# Nanobody recognition of a 4Fe-4S dicluster protein

A surface that mixes charged side chains with exposed hydrophobic ones poses a double problem. A binder must cover the nonpolar groups while giving each polar group it buries a replacement for the water lost. The site considered here, on the 4Fe-4S dicluster domain-containing protein from Thermoprotei, presented such a mixture, with lysines and aspartates among aromatic and aliphatic residues.

Target sequence: MGTAVKSASIEVSAESKVLVHDNSKCTACTTCMIACSMKHFGVADYEKSFIKIIFNPVVKAFEAAYCHHCDEPYCLNICPVDAIYKDKLSDGTVIVRISTLKCIGCGSCRLACPMSIPHEDPVMRVAVKCDLCDGDPECVKACPTQALRFVPRSEALNFLKKVYGW

Starting nanobody: QVQLVESGGGMVQPGGSLRLSCAASGFTSNNPGMSWVRRAPGKGPEWVSTINYLGDWKSYADSVKGRFTISRDNAKNTLYLQMNSLKPEDTALYYCARESSNYYRYYFAHWGQGTQVTVSS

Structure prediction before any mutation:
């Protein structure tokens, strides 16, 4: 019948904002992780943060793992109960959300995500993931060096071209 | 502070219709998905339906599919549930809930007092 397919077909524009991380400015202070866990769970707990700061020993830099709210979300496509859907924020930013009321806690979305961003909340026993704090990301506001930014996709793509040779 | 107030319940005969409303009040800048949940006498909570902010993604429990229609009016911050072809097993206290980026609030404050729907002959 296909009603869930309509949400998956939301067109993404260059105006849609995404998170980006500049590892050259990151000091690994982890303030972004604390801001995330405080916003979403009311506690300062690195294990509950959706953004993770990871040291990459090959490039000797700190990197961030975070949700990209993908155009073709593997998490959405794998969900056996169709609990994952696309939506738009008021500024037109496209977001991928999980309905915790519908989720059965199977873990398939985490396994399908290349970044393993969705994870099981141990209390609710359902999948949770980054939701961009509904357009006002606390992780960006908490970053003292502005290594994390929330910017239009066109600006993010220019950064990727300059830094990683896209 | 956001508050959710359900209304539109009542007594109705089998086969009848009701339209539930959920008014959100308070200050907010987010665009939440919204759900209906019901609790029948002697049973735990049962998810009924969810709608995204755009209104173009809707999902229903199998027990209500084809009979209930969820909708929302974002200008009025109001969620609706049109219930047709009501059955005695639909008798329950109906709550609305908002999807939120704050999971702590989901545990403690995501629903109001509910509105009673009673279907009996």
């Amino acid at each position: 019948m296909g009603t869930a397919v309509k949400s998956a077909s939301i067109e993404v524009s260059a105006e849609s904002k995404v998170l980006v991380h500049d590892n050259s400015k990151c000091t690994a202070c982890t303030t972004c992780m604390i801001a995330c866990s405080m916003k979403h769970f009311g506690v300062a707990d690195y294990e509950k943060s959706f953004i993770k700061i990871i040291f990459n020993p090959v490039v000797k830099a700190f990197e961030a793992a975070y949700c990209h709210h993908c155009d073709e979300p593997y998490c959405l496509n794998i969900c056996p109960v169709d609990a994952i859907y696309k939506d738009k924020l008021s500024d037109g930013t496209v977001i991928v959300r999980i309905s915790t009321l519908k989720c059965i806690g199977c873990g398939s979305c985490r396994l399908a995500c290349p970044m393993s961003i969705p994870h099981e909340d141990p209390v609710m026993r359902v999948a949770v993931k980054c939701d961009l704090c509904d357009g006002d990301p606390e992780c960006v506001k908490a970053c003292p060096t502005q290594a994390l930014r929330f910017v239009p996709r066109s600006e993010a793509l220019n950064f990727l071209k300059k830094v990683y040779g896209w | 502070q956001v508050q959710l107030v359900e209304s539109g319940g009542g007594m109705v005969q089998p086969g009848g219709s009701l339209r539930l409303s959920c008014a959100a009040s308070g200050f907010t800048s987010n665009n939440p998905g919204m759900s209906w949940v019901r609790r029948a006498p002697g049973k735990g909570p049962e998810w009924v339906s969810t709608i995204n902010y755009l209104g173009d993604w809707k999902s229903y429990a199998d027990s209500v599919k084809g009979r209930f229609t969820i909708s929302r009016d974002n200008a009025k911050n109001t969620l609706y549930l049109q219930m047709n072809s009501l059955k005695p097993e639909d008798t329950a206290l109906y709550y609305c809930a908002r999807e939120s980026s704050n999971y702590y609030r989901y545990y403690f404050a995501h629903w109001g007092q509910g509105t009673q729907v009673t279907v009996s002959s």

Residues are numbered sequentially along each chain, not by an antibody convention. Each design was made from the best so far, the incumbent, and compared with it. All structures and outcomes were computed predictions, untested by experiment.

## 1. Position 54

The first substitution was L to F at position 54 in CDR2. The leucine lay against target I10, D87 and K88, and its backbone hydrogen-bonded to D87. The design ranked worse. It could not be placed reliably on the target, so a poor fit of the larger ring is only a guess.

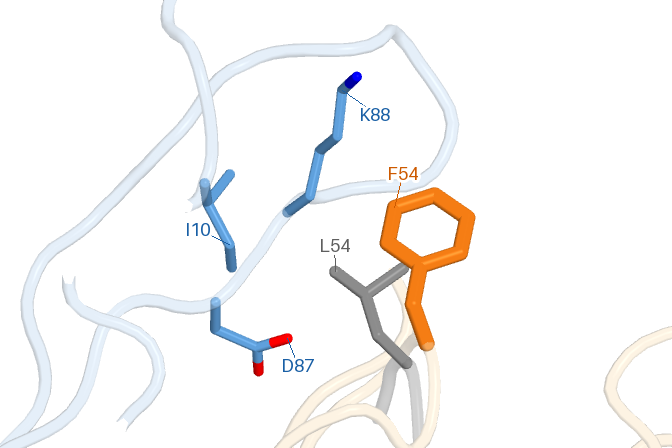
L to F at position 54, with the old side chain gray, the new one orange, and target I10, D87 and K88 blue. In every panel, a dashed line is a polar contact in that particular model; the text follows the consensus of the predictions, so the two can differ.

## 2. Positions 33 and 54

G to Y at position 33 in CDR1 accompanied L to K at position 54. The glycine only grazed target Y85, while the leucine met target I10, D87 and K88. Predicted affinity decreased, and the binding geometry was uncertain. Tyrosine may have lacked room, or lysine may have been repelled by target K88.

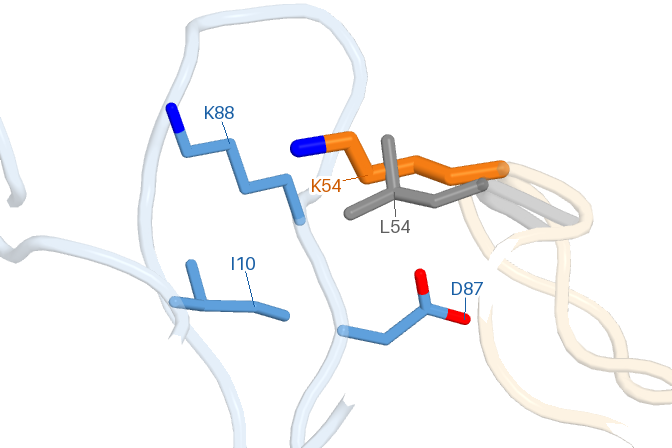
L to K at position 54, overlaid on the earlier pose, with target I10, D87 and K88.

## 3. Position 109

A to D at position 109 added a charge in CDR3, where the alanine had no lasting contact with the target. This design ranked better and became the incumbent.

The aspartate made no stable contact either, leaving the gain without a direct explanation. Elsewhere, binder S29 and W57 gained hydrogen bonds to the backbones of target S90 and D82 respectively, and binder D56 met target S7. Binder W47 and S59 lost their packing against target K102, and binder E99 its hydrogen bond to target S99.

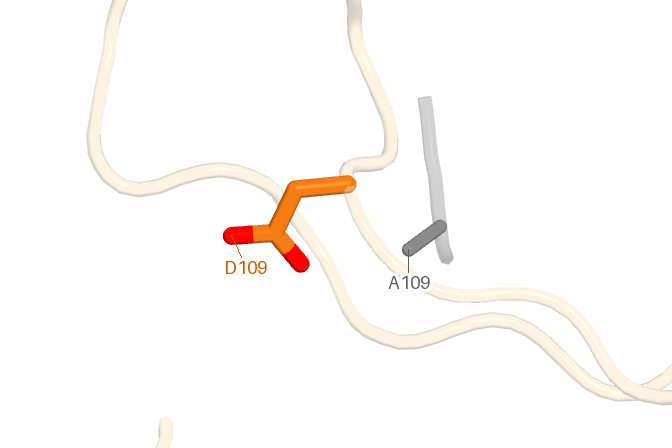
A to D at position 109, with the old binder overlaid on the new pose and no target residue near enough to draw.

## 4. Position 56

The CDR2 aspartate resting against target S7 was changed, D to H at position 56. A large predicted loss followed. No dependable complex emerged, but a small, negative side chain may have suited a region that included target K86 better than a ring did.

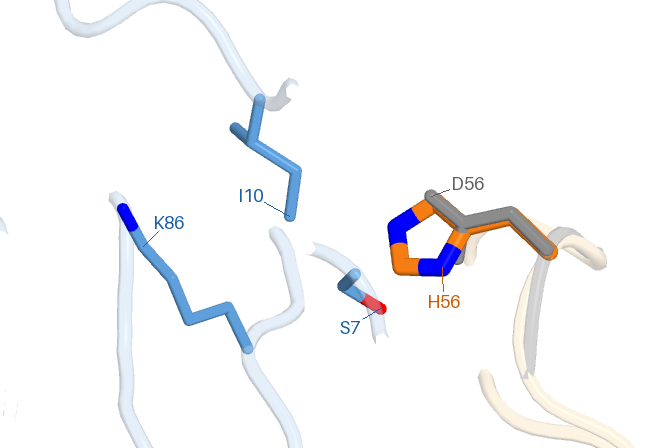
D to H at position 56, overlaid on the earlier pose, with target S7, I10 and K86.

## 5. Positions 54 and 109

L to D at position 54 replaced the leucine beside target I10, D87 and K88, while D to A at position 109 reverted a residue without steady contacts. The design was predicted to bind far worse, with no clear placement. Although the reversion may have contributed, every replacement of L54 had accompanied a loss, suggesting a preference for its aliphatic shape.

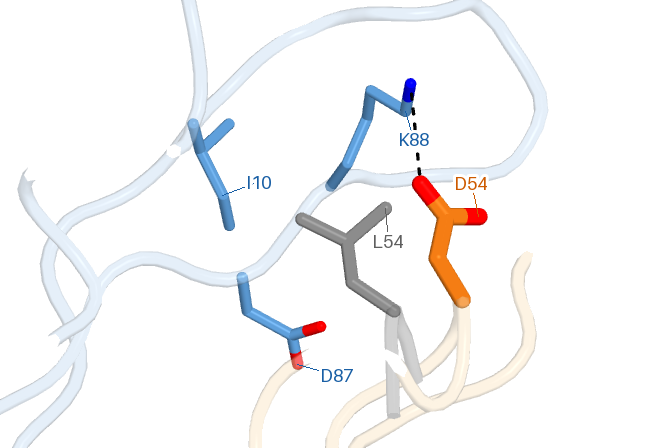
L to D at position 54, with target I10, D87 and K88.

## 6. Positions 53 and 107

Y to R at position 53 in CDR2 came with Y to F at position 107 in CDR3. The first tyrosine's backbone hydrogen-bonded to target D87, and the second leaned on target L101 and M124. The pair ranked far worse. With no trustworthy structure, the effect of the added charge could not be separated from that of the missing hydroxyl.

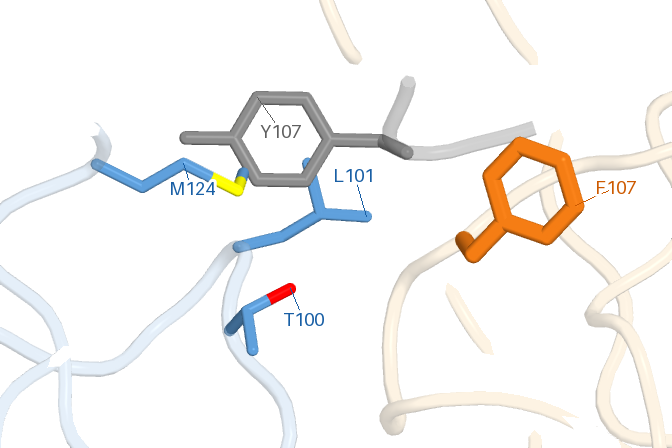
Y to F at position 107, overlaid on the earlier pose, with target T100, L101 and M124.

## 7. Position 57

W to N at position 57 replaced a CDR2 tryptophan that contacted target Y85 and S99 and hydrogen-bonded to the backbone of target D82. Predicted affinity decreased sharply, and the pose became unreliable. Asparagine can also donate a hydrogen bond, but probably lacked the reach and broad nonpolar face of the indole.

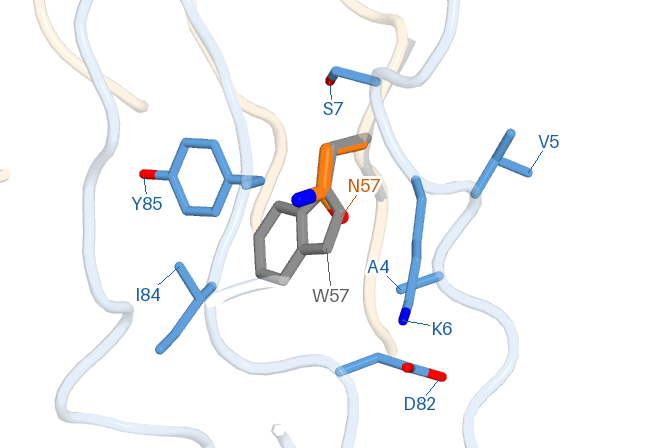
W to N at position 57, overlaid on the earlier pose, with target residues including S7, D82 and Y85.

## 8. Position 102

N to S at position 102 shortened a CDR3 residue that brushed target K39 and H40. The ranking was essentially unchanged, and the incumbent stayed. Serine touched the same residues just as lightly, while binder D56 lost contact with target S7. Neither neutral side chain appeared to contribute much.

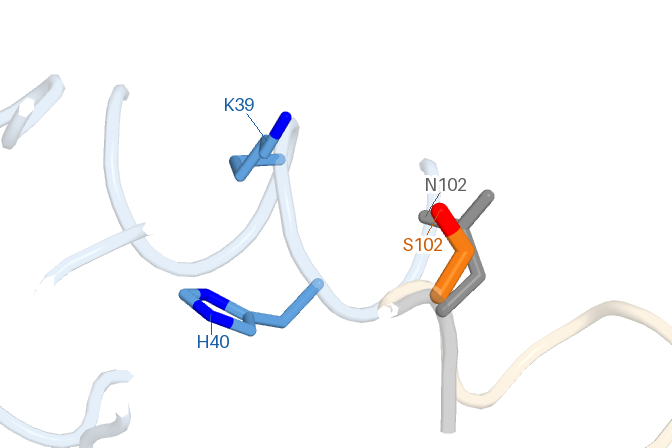
N to S at position 102, with target K39 and H40.

## 9. Positions 53 and 104

Y to K at position 53 was paired with Y to V at position 104. The former tyrosine bonded through its backbone to target D87; the latter, in CDR3, covered target F41 and G42. The result was a large predicted loss, with no settled geometry. Valine may have been too short to cover that patch, although a positive charge at position 53 was again a possible cause.

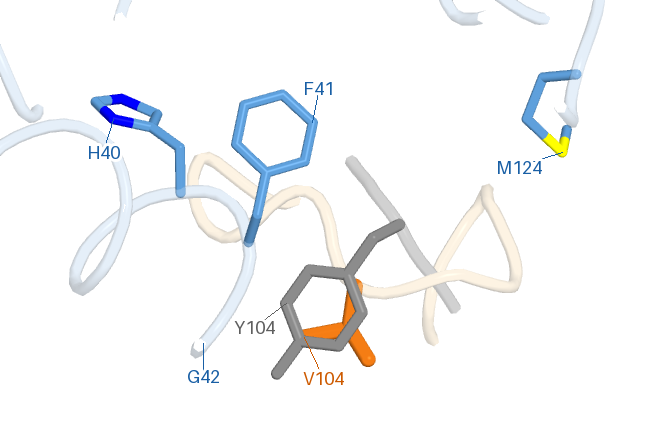
Y to V at position 104, with target H40, F41, G42 and M124.

## 10. Position 29

S to Y at position 29 enlarged a CDR1 residue whose backbone hydrogen-bonded to target S90. Predicted affinity stayed about level, and the substitution was not kept. The tyrosine's backbone still bonded to target S90, though no longer to its main chain, and binder D56 left target S7. A contact made through the backbone probably placed few demands on the side chain here.

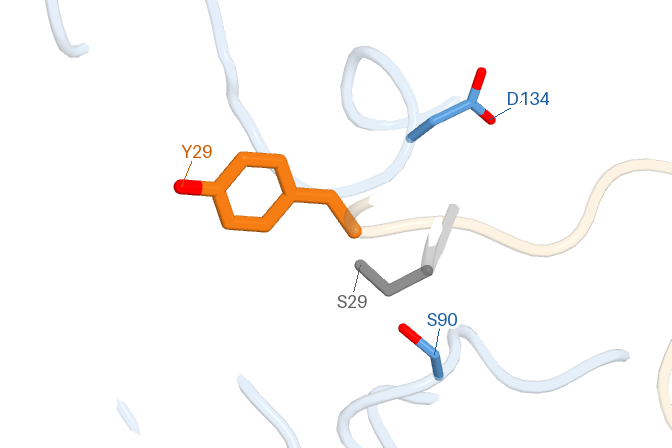
S to Y at position 29, with target S90 and D134.

## 11. Position 52

N to W at position 52 altered a CDR2 asparagine that nestled against target Y85 and D87 and hydrogen-bonded to the backbone of target K86. The design ranked far worse and had no convincing placement. The indole was probably too bulky for a space where the small amide could reach the target strand.

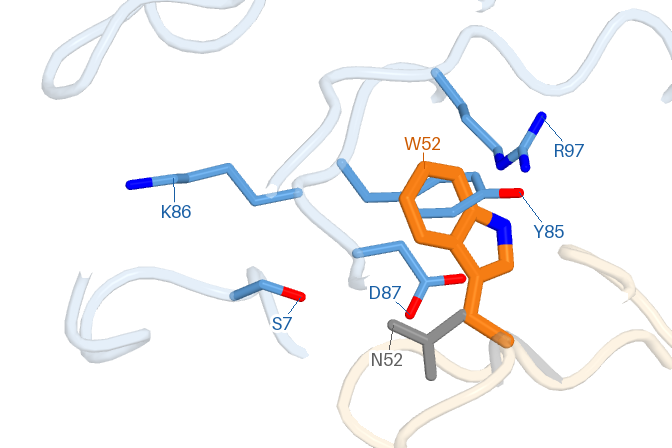
N to W at position 52, overlaid on the earlier pose, with target residues including Y85, K86 and D87.

## 12. Positions 102 and 107

N to E at position 102 joined Y to P at position 107. The asparagine had skimmed target K39 and H40, and the tyrosine had rested on target L101 and M124. Predicted affinity increased, and both substitutions entered the incumbent.

Binder E102 formed a salt bridge with target K39. The proline kept contact with target L101, neighbouring binder Y106 settled against target T100 and M124, and binder S29 lost its main-chain pairing with target S90. The new charge pair plausibly helped, but so might a reshaping of the loop by proline.

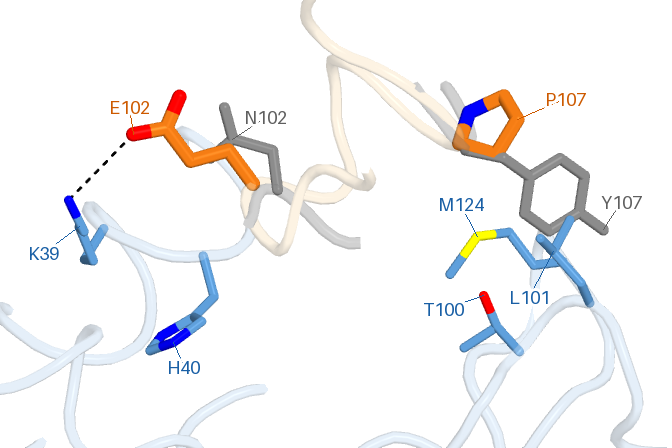
Y to P at position 107 and N to E at position 102, with target K39, H40, T100, L101 and M124.

## 13. Positions 30 and 109

N to S at position 30 in CDR1 was combined with D to A at position 109. The asparagine touched target D134, whereas the aspartate had no persistent partner. The design was predicted to bind far better and became the incumbent.

Serine still met target D134, and alanine just reached target L101. Binder N31 gained contact with target L89 and a backbone hydrogen bond to target R97, while binder E99 regained its bond to target S99. Binder L54 lost target I10, and binder W57 lost target D82 and A83. A subtle reseating of the loops may explain the gain. Since aspartate had earlier outranked alanine at position 109, either serine supplied the benefit or that preference had changed with the surrounding sequence.

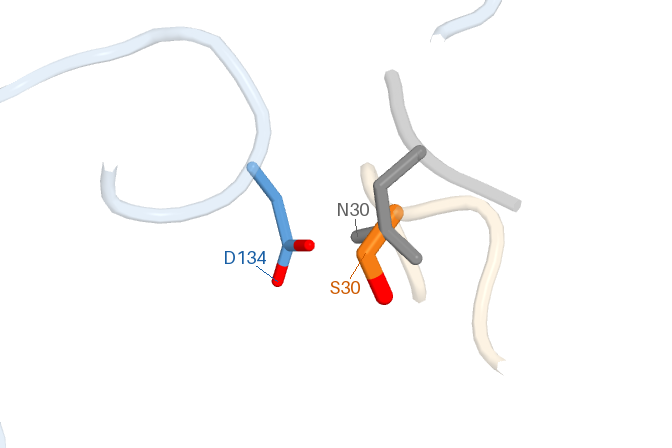
N to S at position 30, with target D134.

## 14. Position 101

S to R at position 101 lengthened a CDR3 residue whose backbone hydrogen-bonded to target H40. The design ranked worse. Arginine formed a salt bridge with target D134, but the bond to target H40 disappeared, as did the bridge between binder E102 and target K39. The new ion pair apparently did not repay what it displaced.

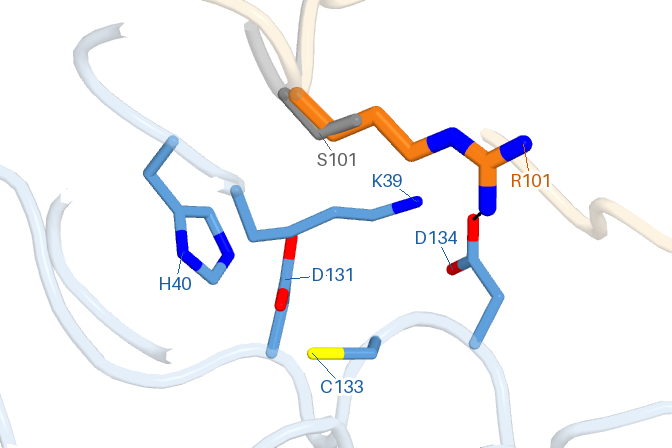
S to R at position 101, with target residues including K39, H40 and D134.

## 15. Positions 102 and 107

E to S at position 102 and P to Y at position 107 replaced the glutamate paired with target K39 and the proline now lying against target M124. Predicted affinity decreased greatly, leaving the complex poorly defined. Losing the salt bridge or the proline's constraint could have been responsible. The same serine and tyrosine had been tolerated in design 8, though in a different background and against an earlier incumbent.

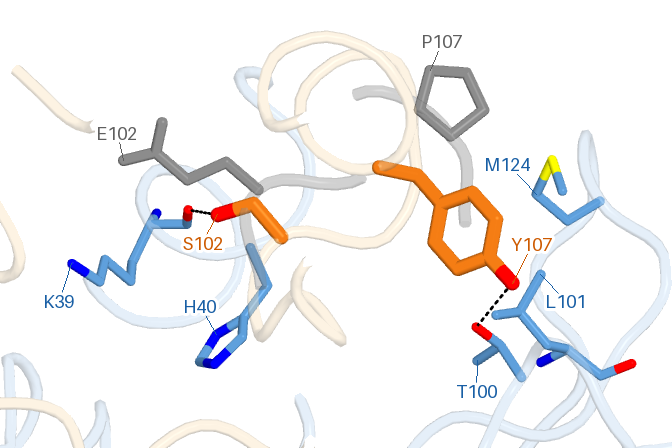
P to Y at position 107 and E to S at position 102, with target K39, H40, T100, L101 and M124.

## 16. Positions 32 and 105

P to S at position 32 in CDR1 accompanied R to P at position 105 in CDR3. The old proline lightly touched target R97, and the arginine had no consistent contact. This design was predicted to bind worse.

Serine grazed target D87 and R97, while the new proline met target F41 and V128 and made a backbone hydrogen bond to target T100. Despite further new contacts elsewhere, binder S101 lost its bond to target H40, and binder F108 left target T100 and V126. Either substitution may have shifted a loop at a net cost.

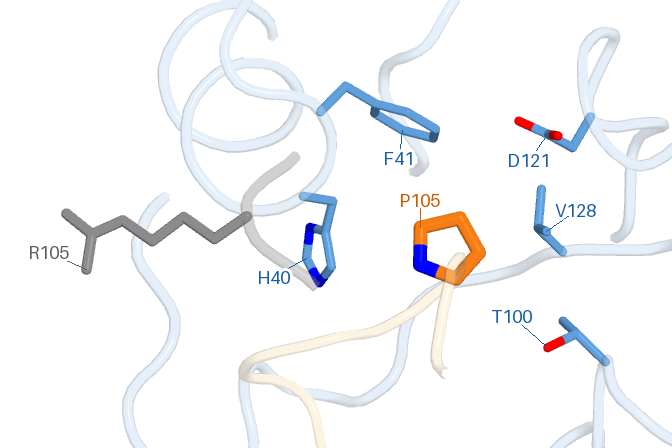
R to P at position 105, with the old binder overlaid on the new pose beside target H40, F41, T100, D121 and V128.

## What the target asked of a binder

Design 13 was the best overall, ranking far better than the start with a confidently predicted interface. It carried N to S at position 30, N to E at position 102 and Y to P at position 107; position 109 had returned to alanine.

Final nanobody: QVQLVESGGGMVQPGGSLRLSCAASGFTSSNPGMSWVRRAPGKGPEWVSTINYLGDWKSYADSVKGRFTISRDNAKNTLYLQMNSLKPEDTALYYCARESSEYYRYPFAHWGQGTQVTVSS

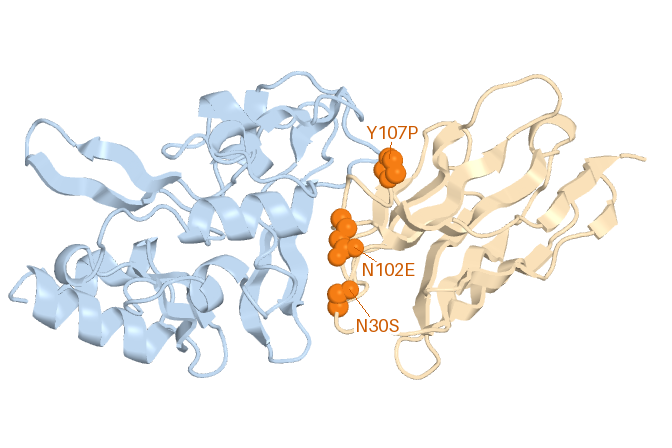
The final complex, with the target pale blue, the binder pale orange and side chains that differ from the start as orange spheres.

In CDR2, the predictions favored keeping the fit to the target strand from Y85 to K88: a compact amide at position 52, aliphatic leucine at 54 and a broad aromatic at 57. They also favored aspartate at 56 and, less certainly, tyrosine at 53.

In CDR3, they favored a small residue at 101, and glutamate at 102 facing target K39 together with proline at 107. Aromatic side chains covered the nonpolar surface, with binder Y103 and Y104 around target H40 and F41, and binder F108 over target L101, M124 and V126. Framework W47 and W111 of the binder also met target L101, although none of these aromatics was tested alone. In CDR1, serine at 30 was favored in combination with alanine at 109, and position 29 tolerated a larger residue.

The predictions argued against bulk at 52, charge or an aromatic ring at 54, a small side chain at 57 and possibly positive charge at 53, though the evidence on charge came only from paired substitutions. They also disfavored new contacts obtained at the expense of the existing hold on target K39 and H40.